Client: Which surface of the target does this binder cover?

Consultant: The target is a bacterial Thoeris protein, the ThsB TIR-like domain-containing protein. The site runs along a helical stretch near its N-terminus and takes in nearby loops and a segment close to the C-terminus. Every structure and binding outcome here is a computed prediction, with nothing measured.

Client: The target sequence is: MKKRVFISFDFDNNLSLKNLLVGQAKNPDSPFEISDWSLKEAAPEWDWMYKAEQKIKCSDIVVVIAGTYTYCASGVKKEIALARKHDKKVVQIKPIGTNPIRVYDAGVMYDWTWENLKKLLS

The starting minibinder, 65 residues long, is: MISIKEAIERLRKRLPNSPAYQYIEALKGSKHSKDLIIALKQILANYGDPEAEEFIKKAIEELSK

In silico complex, binder last:
């Protein structure tokens, strides 16, 4: 059974990176699948946080995409707090060749390689 | 100069059965941005299909102009 992943990412700046991870999950030999909810919607904070919390509760792991400004993205900070509230494992991944600021309380930072994704999410 | 949308569409057409197609298809509709260039470089770093690599490198070159 595939591991269920909640993706936490900087919606304003890293949508392309999120879409890439979603695409990797569709690989036939992928050990993981993505929760079908995006954190950022055109909705009030209480509504998207409620929906994000429900998706995090149903996930096996939260993966933070560590882009340039992810460390200070308020939505990401709130999702990490929700993951900790529900005792979910959190890790962060960085694009290869980048050196982003580590996201606070988002666990170990890994290079975003297919091998690491398989090890983390198998 | 081709647009990001056109570059992605051309790559889709060349690689319909490649695992890279799934990654590239996920980028369909992406805005031209540094984030897209980083995503394309991420695909190169993780994907060893020579045909996909060549086309992705050309797309990165065009987007970087």
């Amino acid at each position: 059974m595939k591991k269920r992943v909640f993706i936490s990412f900087d919606f304003d700046n890293n949508l392309s990176l999120k879409n890439l991870l979603v695409g990797q999950a569709k690989n036939p030999d992928s050990p993981f699948e993505i929760s079908d909810w995006s954190l950022k919607e055109a909705a009030p904070e209480w509504d998207w946080m409620y929906k994000a919390e429900q998706k995090i509760k149903c996930s096996d792991i939260v993966v933070v995409i560590a882009g340039t400004y992810t460390y200070c993205a308020s939505g990401v900070k709130k999702e990490i707090a929700l993951a900790r509230k529900h005792d979910k494992k959190v890790v962060q991944i960085k694009p290869i060749g980048t050196n982003p600021i580590r996201v606070y309380d988002a666990g170990v930072m890994y290079d975003w390689t297919w091998e690491n994704l398989k090890k983390l999410l198998s | 100069m081709i647009s990001i949308k056109e570059a992605i569409e051309r790559l889709r057409k060349r690689l319909p059965n490649s695992p890279a197609y799934q990654y590239i298809e996920a980028l369909k509709g992406s805005k031209h941005s540094k984030d897209l260039i980083i995503a394309l470089k991420q695909i190169l770093a993780n994907y060893g299909d020579p045909e996909a690599e060549e086309f992705i490198k050309k797309a990165i070159e065009e987007l970087s102009k």

Each variant is made from the best design so far, the baseline, and compared with it. Substitutions are always in the binder. Is binding up, down or flat after Y23F with D35E?

Consultant: Flat, by prediction. Position 23 in helix 2 loses a hydroxyl, and the acid at 35 in helix 3 grows by one carbon. Neither design has a dependable placement on the target, so the start remains the baseline.

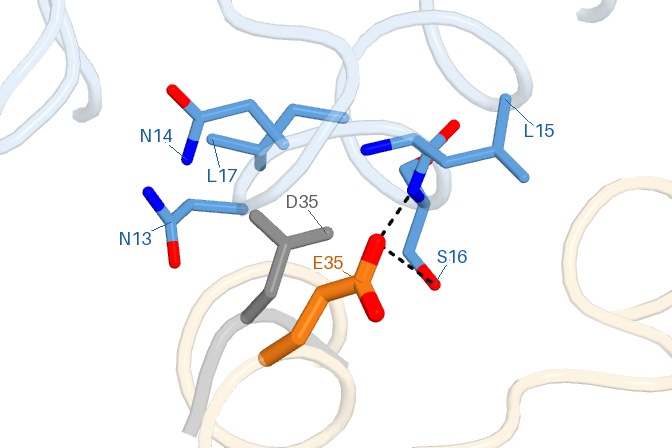
D35E with target residues N13 to L17, showing the old side chain in gray, the new in orange and the target's in blue. Only one of the repeated predictions is pictured each time, with dashes for its possible hydrogen bonds; a bond that most other predictions lack is treated as absent in the text.

Client: Does D35L with A39E improve affinity?

Consultant: No, predicted affinity drops. The pair moves a negative charge about one turn along helix 3 and leaves a hydrophobic leucine behind. With both placements uncertain, no contact accounts for the loss.

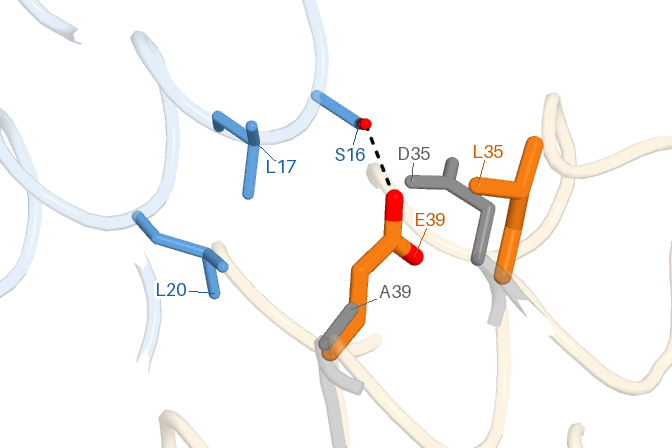
D35L and A39E with target S16, L17 and L20, the old binder overlaid on the new pose.

Client: Suppose I claim that Y23F with A39G beats the baseline. Do you agree?

Consultant: I disagree; it is predicted to bind worse. Glycine tends to destabilize helices and might loosen helix 3, but the substitutions come together and there is no reliable interface to inspect.

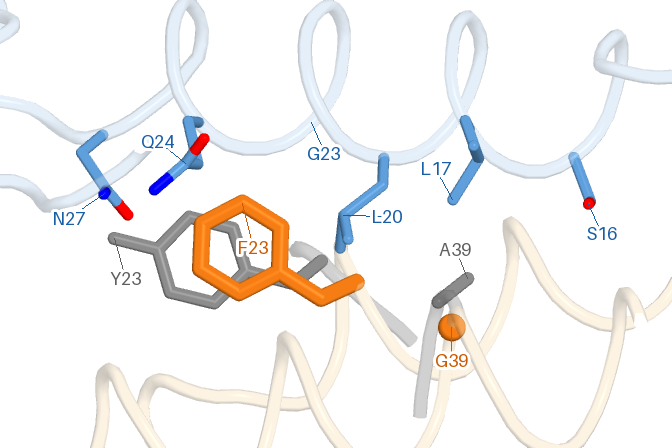
Y23F and A39G with target S16, L17, L20, G23, Q24 and N27.

Client: Is the variant with D35I and I38M a weaker or stronger partner?

Consultant: Weaker, the prediction suggests. Helix 3 trades an acid for a branched hydrocarbon, and an isoleucine for flexible methionine. The binder's placement stays unsettled, leaving the cause open.

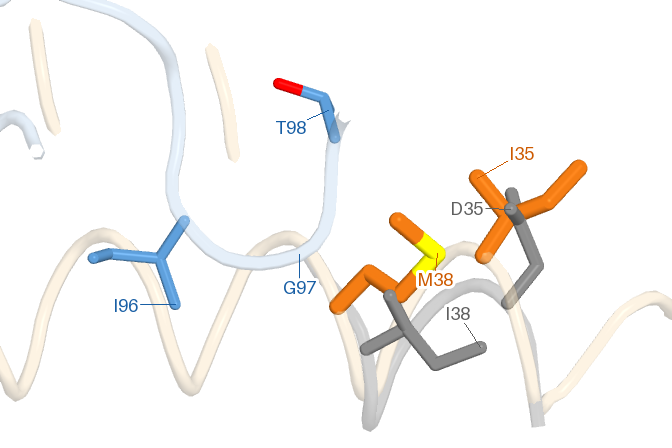
D35I and I38M with target I96, G97 and T98, the old binder overlaid on the new pose.

Client: Give me a call on Q22F with A39R: keep, cut or indifferent?

Consultant: Cut; modelled binding worsens. Helix 2 gains an aromatic ring, and a long, positive side chain replaces a methyl on helix 3. The pose is too uncertain to blame either.

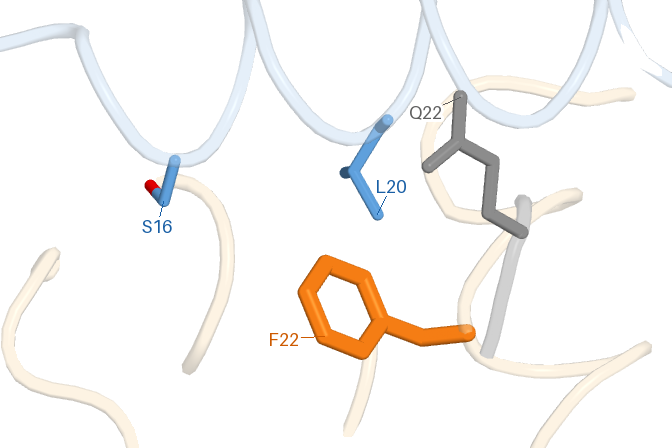
Q22F with target S16 and L20, the old binder overlaid on the new pose.

Client: Up, down or flat after S30V with D35T?

Consultant: Predicted binding is down. Both substitutions add branching next to the backbone, in a loop at 30 and in helix 3 at 35, where the charge also goes. No trustworthy contacts explain the drop.

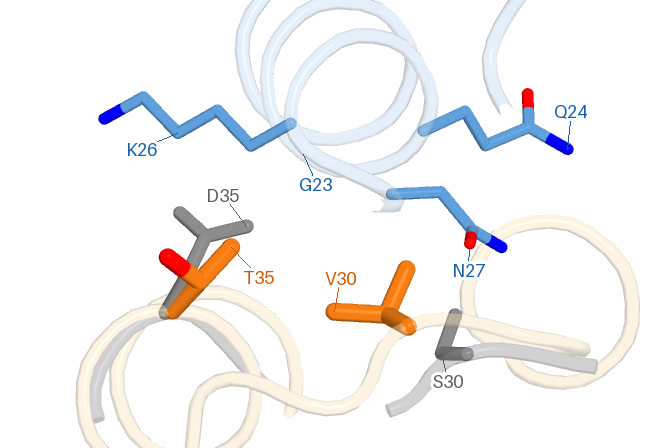
D35T and S30V with target G23, Q24, K26 and N27, the old binder overlaid on the new pose.

Client: Can you tell me whether Q22W with Y23N improves affinity?

Consultant: No, computed affinity is about steady. These neighbours on helix 2 go from amide and aromatic to aromatic and amide, without settling the binder's position. The start is still the baseline.

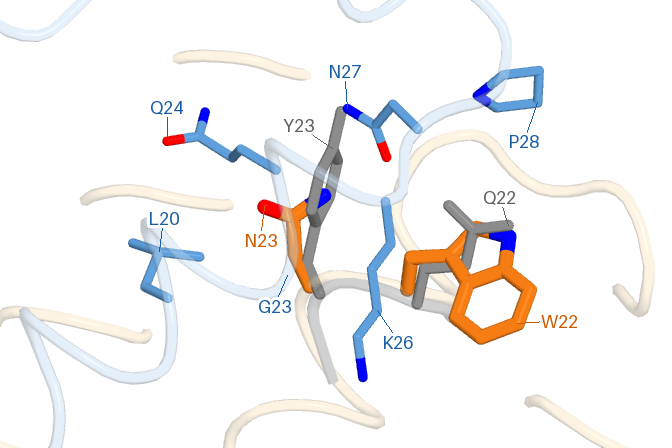
Y23N and Q22W with target L20, G23, Q24, K26, N27 and P28.

Client: My claim is that Q22I with K31R makes a better binder. Agree or disagree?

Consultant: Agree; it is predicted to bind far better and becomes the baseline. The binder now takes a well-defined position, with I22 on helix 2 against target K26 and the loop residue R31 against target L15. Isoleucine suits the hydrocarbon stem of a lysine, and arginine's own stem can lie along a leucine. The two may anchor opposite ends of the target's helical stretch, though their contributions cannot be separated.

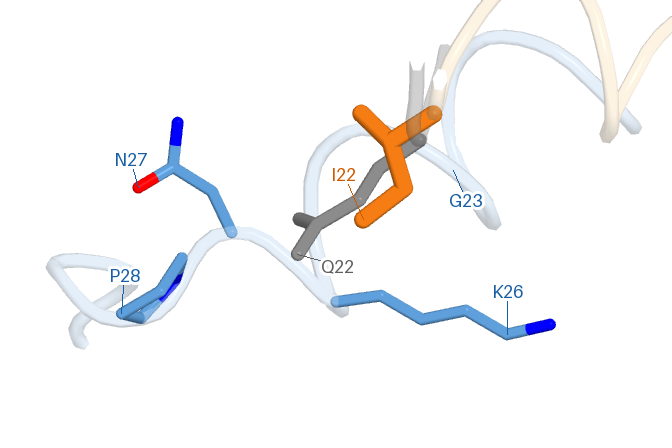
Q22I with target G23, K26, N27 and P28.

Client: Does R31K with H32N give a weaker or stronger partner?

Consultant: Apparently neither, going by the prediction, so the baseline stays. In the binder's loop, K31 loses arginine's contact with target L15. H32 hydrogen bonds to the backbone of target D12, whereas N32 only grazes target N13 and S16. Those loop contacts seem dispensable in this combination.

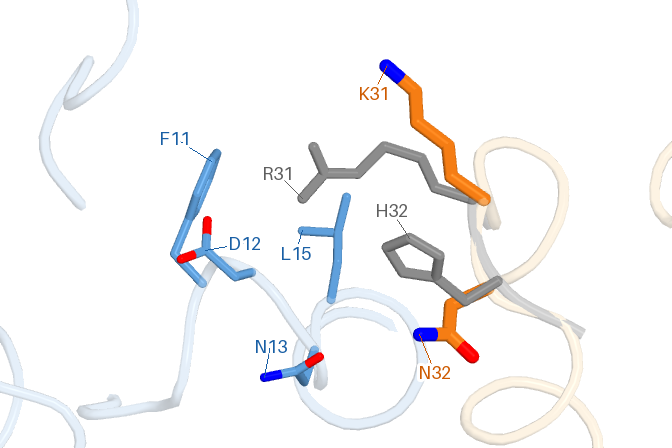
H32N and R31K with target F11, D12, N13 and L15.

Client: Keep, cut or indifferent on D35Q with Q42W?

Consultant: Cut; predicted binding is far worse, and the pose becomes unreliable. In the baseline, D35 hydrogen bonds to target N14 and S16 and to the backbone of L15 and S16. A short carboxylate suits this spot, where a target helix begins and exposes its backbone NH groups. Farther along helix 3, Q42 rests on target L20 and W112 and bonds to the backbone of I96 and W112. Glutamine at 35 lacks the charge and tryptophan at 42 lacks the amide, so either could be responsible.

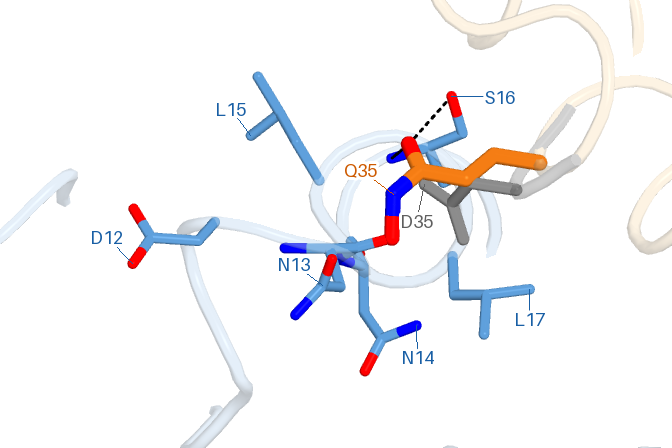
D35Q with target residues D12 to L17.

Client: Where does binding go after I38L with Y47H: up, down or flat?

Consultant: Up, in the prediction, and both substitutions join the baseline. On helix 3, L38 keeps isoleucine's contact with target L17 but gives up P95. In the following loop, Y47 has no consistent partner, while H47 hydrogen bonds to target Q24 and lies against W114. Binder D35 also loses its bond to target N14. The smaller polar ring at 47 plausibly outweighs these losses, although no variant isolates it.

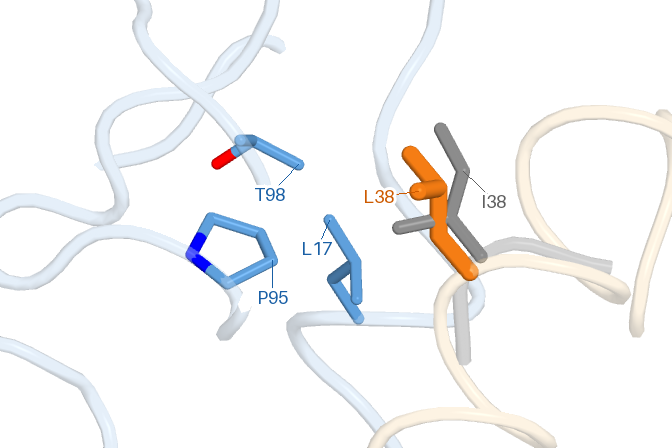
I38L with target L17, P95 and T98.

Client: Does affinity improve with I2L and K34D?

Consultant: No, predicted affinity drops sharply. Neither position 2, near the N-terminus, nor 34, in helix 3, steadily touches the target before or after, so contacts do not explain this. Reversing a charge beside binder D35 might be unfavorable, but that is conjecture.

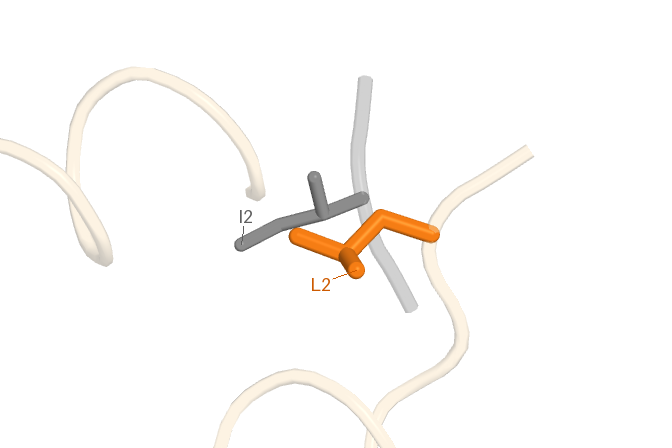
I2L, with no target residue near enough to draw.

Client: Agree or disagree: R14Q with G48P binds better than the baseline?

Consultant: Disagree; it is modelled as binding far worse. Neither position 14 in helix 1 nor loop position 48 engages the target in either design. Yet binder H47 loses target Q24 and W114, and binder I22 loses target K26. Proline may distort the loop beside H47, or removing R14 may disturb the fold.

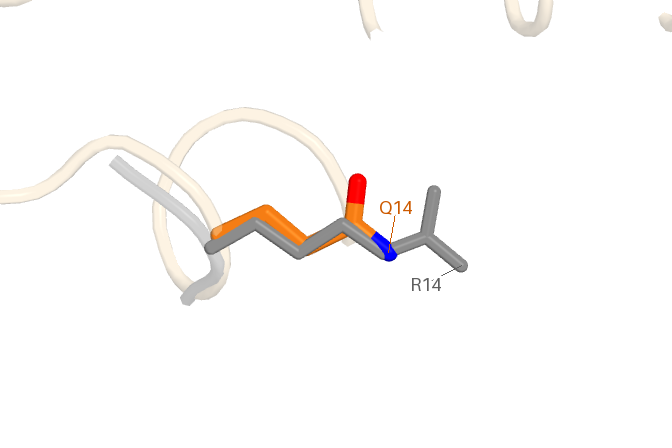
R14Q, with no target residue near enough to draw.

Client: Weaker or stronger with I22E and Y23F?

Consultant: Much weaker, it appears from the prediction, with no dependable pose. In the baseline, I22 meets target K26, while Y23 lies across target L20, G23 and Q24 and hydrogen bonds to N27. Phenylalanine lacks the hydroxyl for that bond. Glutamate could in principle pair with K26, but nothing suggests it makes up for the lost hydrophobic surface.

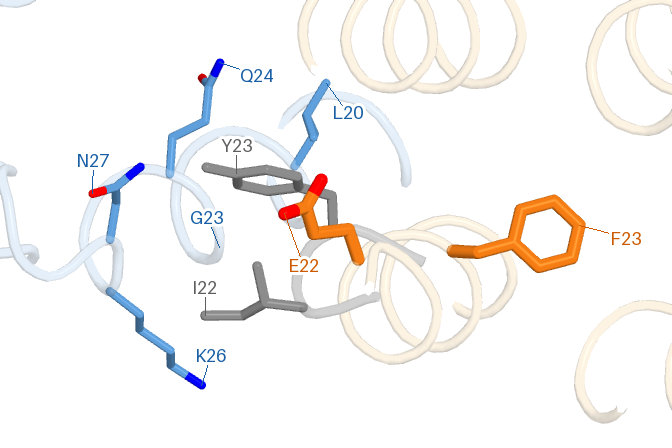
I22E and Y23F with target L20, G23, Q24, K26 and N27, the variant overlaid on the earlier pose.

Client: What is your call on R31K with K34D?

Consultant: Cut; computed binding falls steeply and the placement becomes uncertain. In this baseline, R31 lies against target F11 and L15 and hydrogen bonds to the F11 backbone, which lysine may reproduce poorly. However, R31K is tolerated alongside H32N in the previous baseline. K34 has no steady target contact, but K34D also figures in the large loss with I2L, so it may contribute.

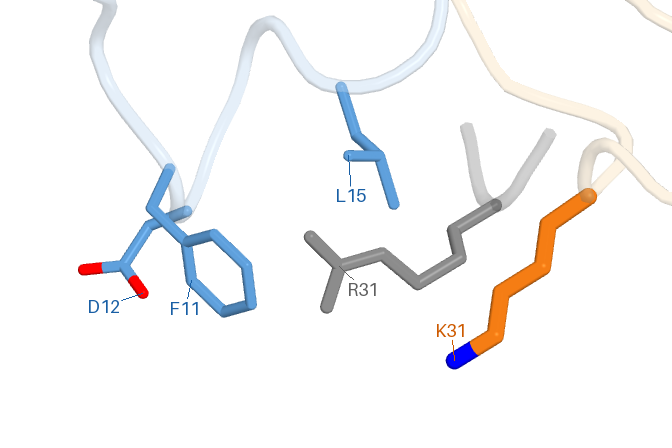
R31K with target F11, D12 and L15.

Client: And R31K with L38I: up, down or flat?

Consultant: Far down, by prediction. Both positions return to their starting residues, and the pose that sets R31 on target F11 and L15 and L38 on target L17 is no longer secure. Since K31 and I38 coexist without penalty in the H32N variant, their cost seems to depend on the surrounding sequence.

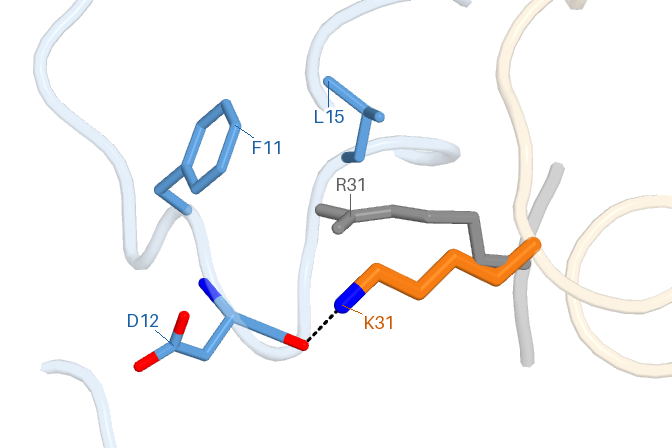
R31K with target F11, D12 and L15.

Client: Would L27I with N46H improve affinity?

Consultant: No, expected affinity is far lower. On helix 2, L27 touches target S16 and L20, while I27 touches N19 and L20. On helix 3, N46 bonds to the backbone of target W112 and W114; H46 rests on W112 and T113 but keeps only the W112 bond. Elsewhere, binder Y23 and S30 gain contacts with target N27 and S16, while binder I22, R31 and H32 lose target K26, L15 and D12, respectively. That suggests a shift into a poorer overall fit.

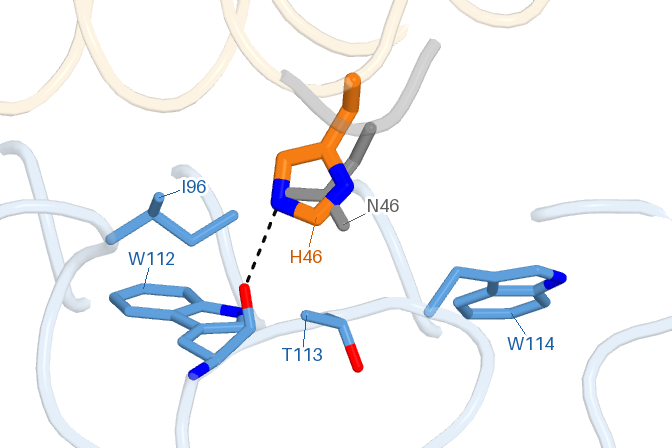
N46H with target I96, W112, T113 and W114.

Client: Say I claim that R31A with L36K beats the baseline. Do you agree?

Consultant: I disagree; predicted binding is far worse, with an unsettled pose. Alanine cannot match arginine's reach toward target F11 and L15. L36 only brushes target S16, but a lysine there might upset the packing of helix 3 within the binder.

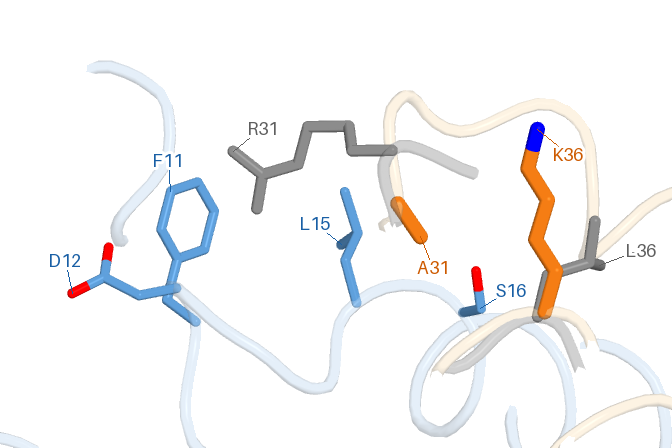
R31A and L36K with target F11, D12, L15 and S16.

Client: Is the variant with D35N and H47Y weaker or stronger?

Consultant: Far weaker, as modelled, and it has no reliable placement. Asparagine keeps the shape of D35 but removes the charge facing the backbone of target L15 and S16. Tyrosine replaces the histidine that engages target Q24 and W114. Either could explain the loss.

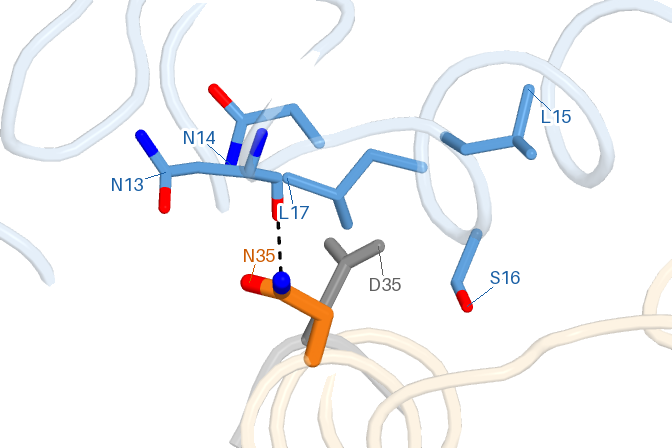
D35N with target residues N13 to L17.

Client: Which design comes out best overall?

Consultant: The one carrying Q22I, K31R, I38L and Y47H, which has a confidently modelled interface and is predicted to bind far better than the start. Its sequence is: MISIKEAIERLRKRLPNSPAYIYIEALKGSRHSKDLILALKQILANHGDPEAEEFIKKAIEELSK

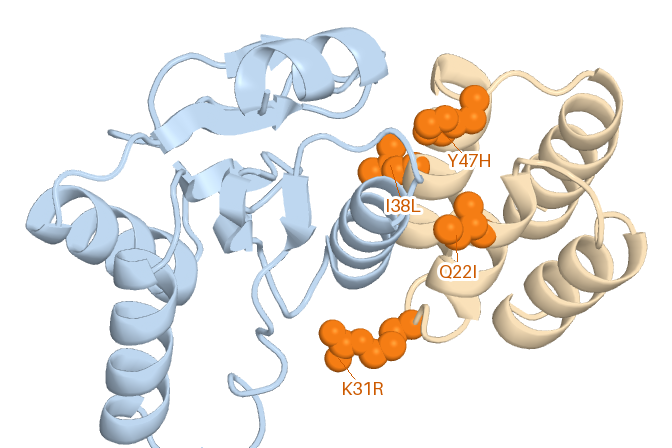
The final complex, with the target pale blue, the binder pale orange and side chains that differ from the start as orange spheres.

Client: So what does this target want from a binder?

Consultant: The predictions favor hydrophobic packing along the target's helical stretch: binder I22 on target K26, L38 on target L17, and Y23, L27, A39 and I43 around target L20.

They also favor polar side chains that reach the target's backbone. These are a short acid at 35 for L15 and S16, amides at 42 and 46 for I96, W112 and W114, and arginine at 31 for F11. Polar rings complete the interface, with binder Y23 bonding to target N27 and binder H47 to target Q24.

Because the substitutions come in pairs, each single preference is an inference. With that caution, the predictions argue against neutralizing D35, putting rings at 42 or 46, placing an acid at 22 or shortening R31. They also discourage an acid at 34 or a proline at 48, even though neither position steadily touches the target.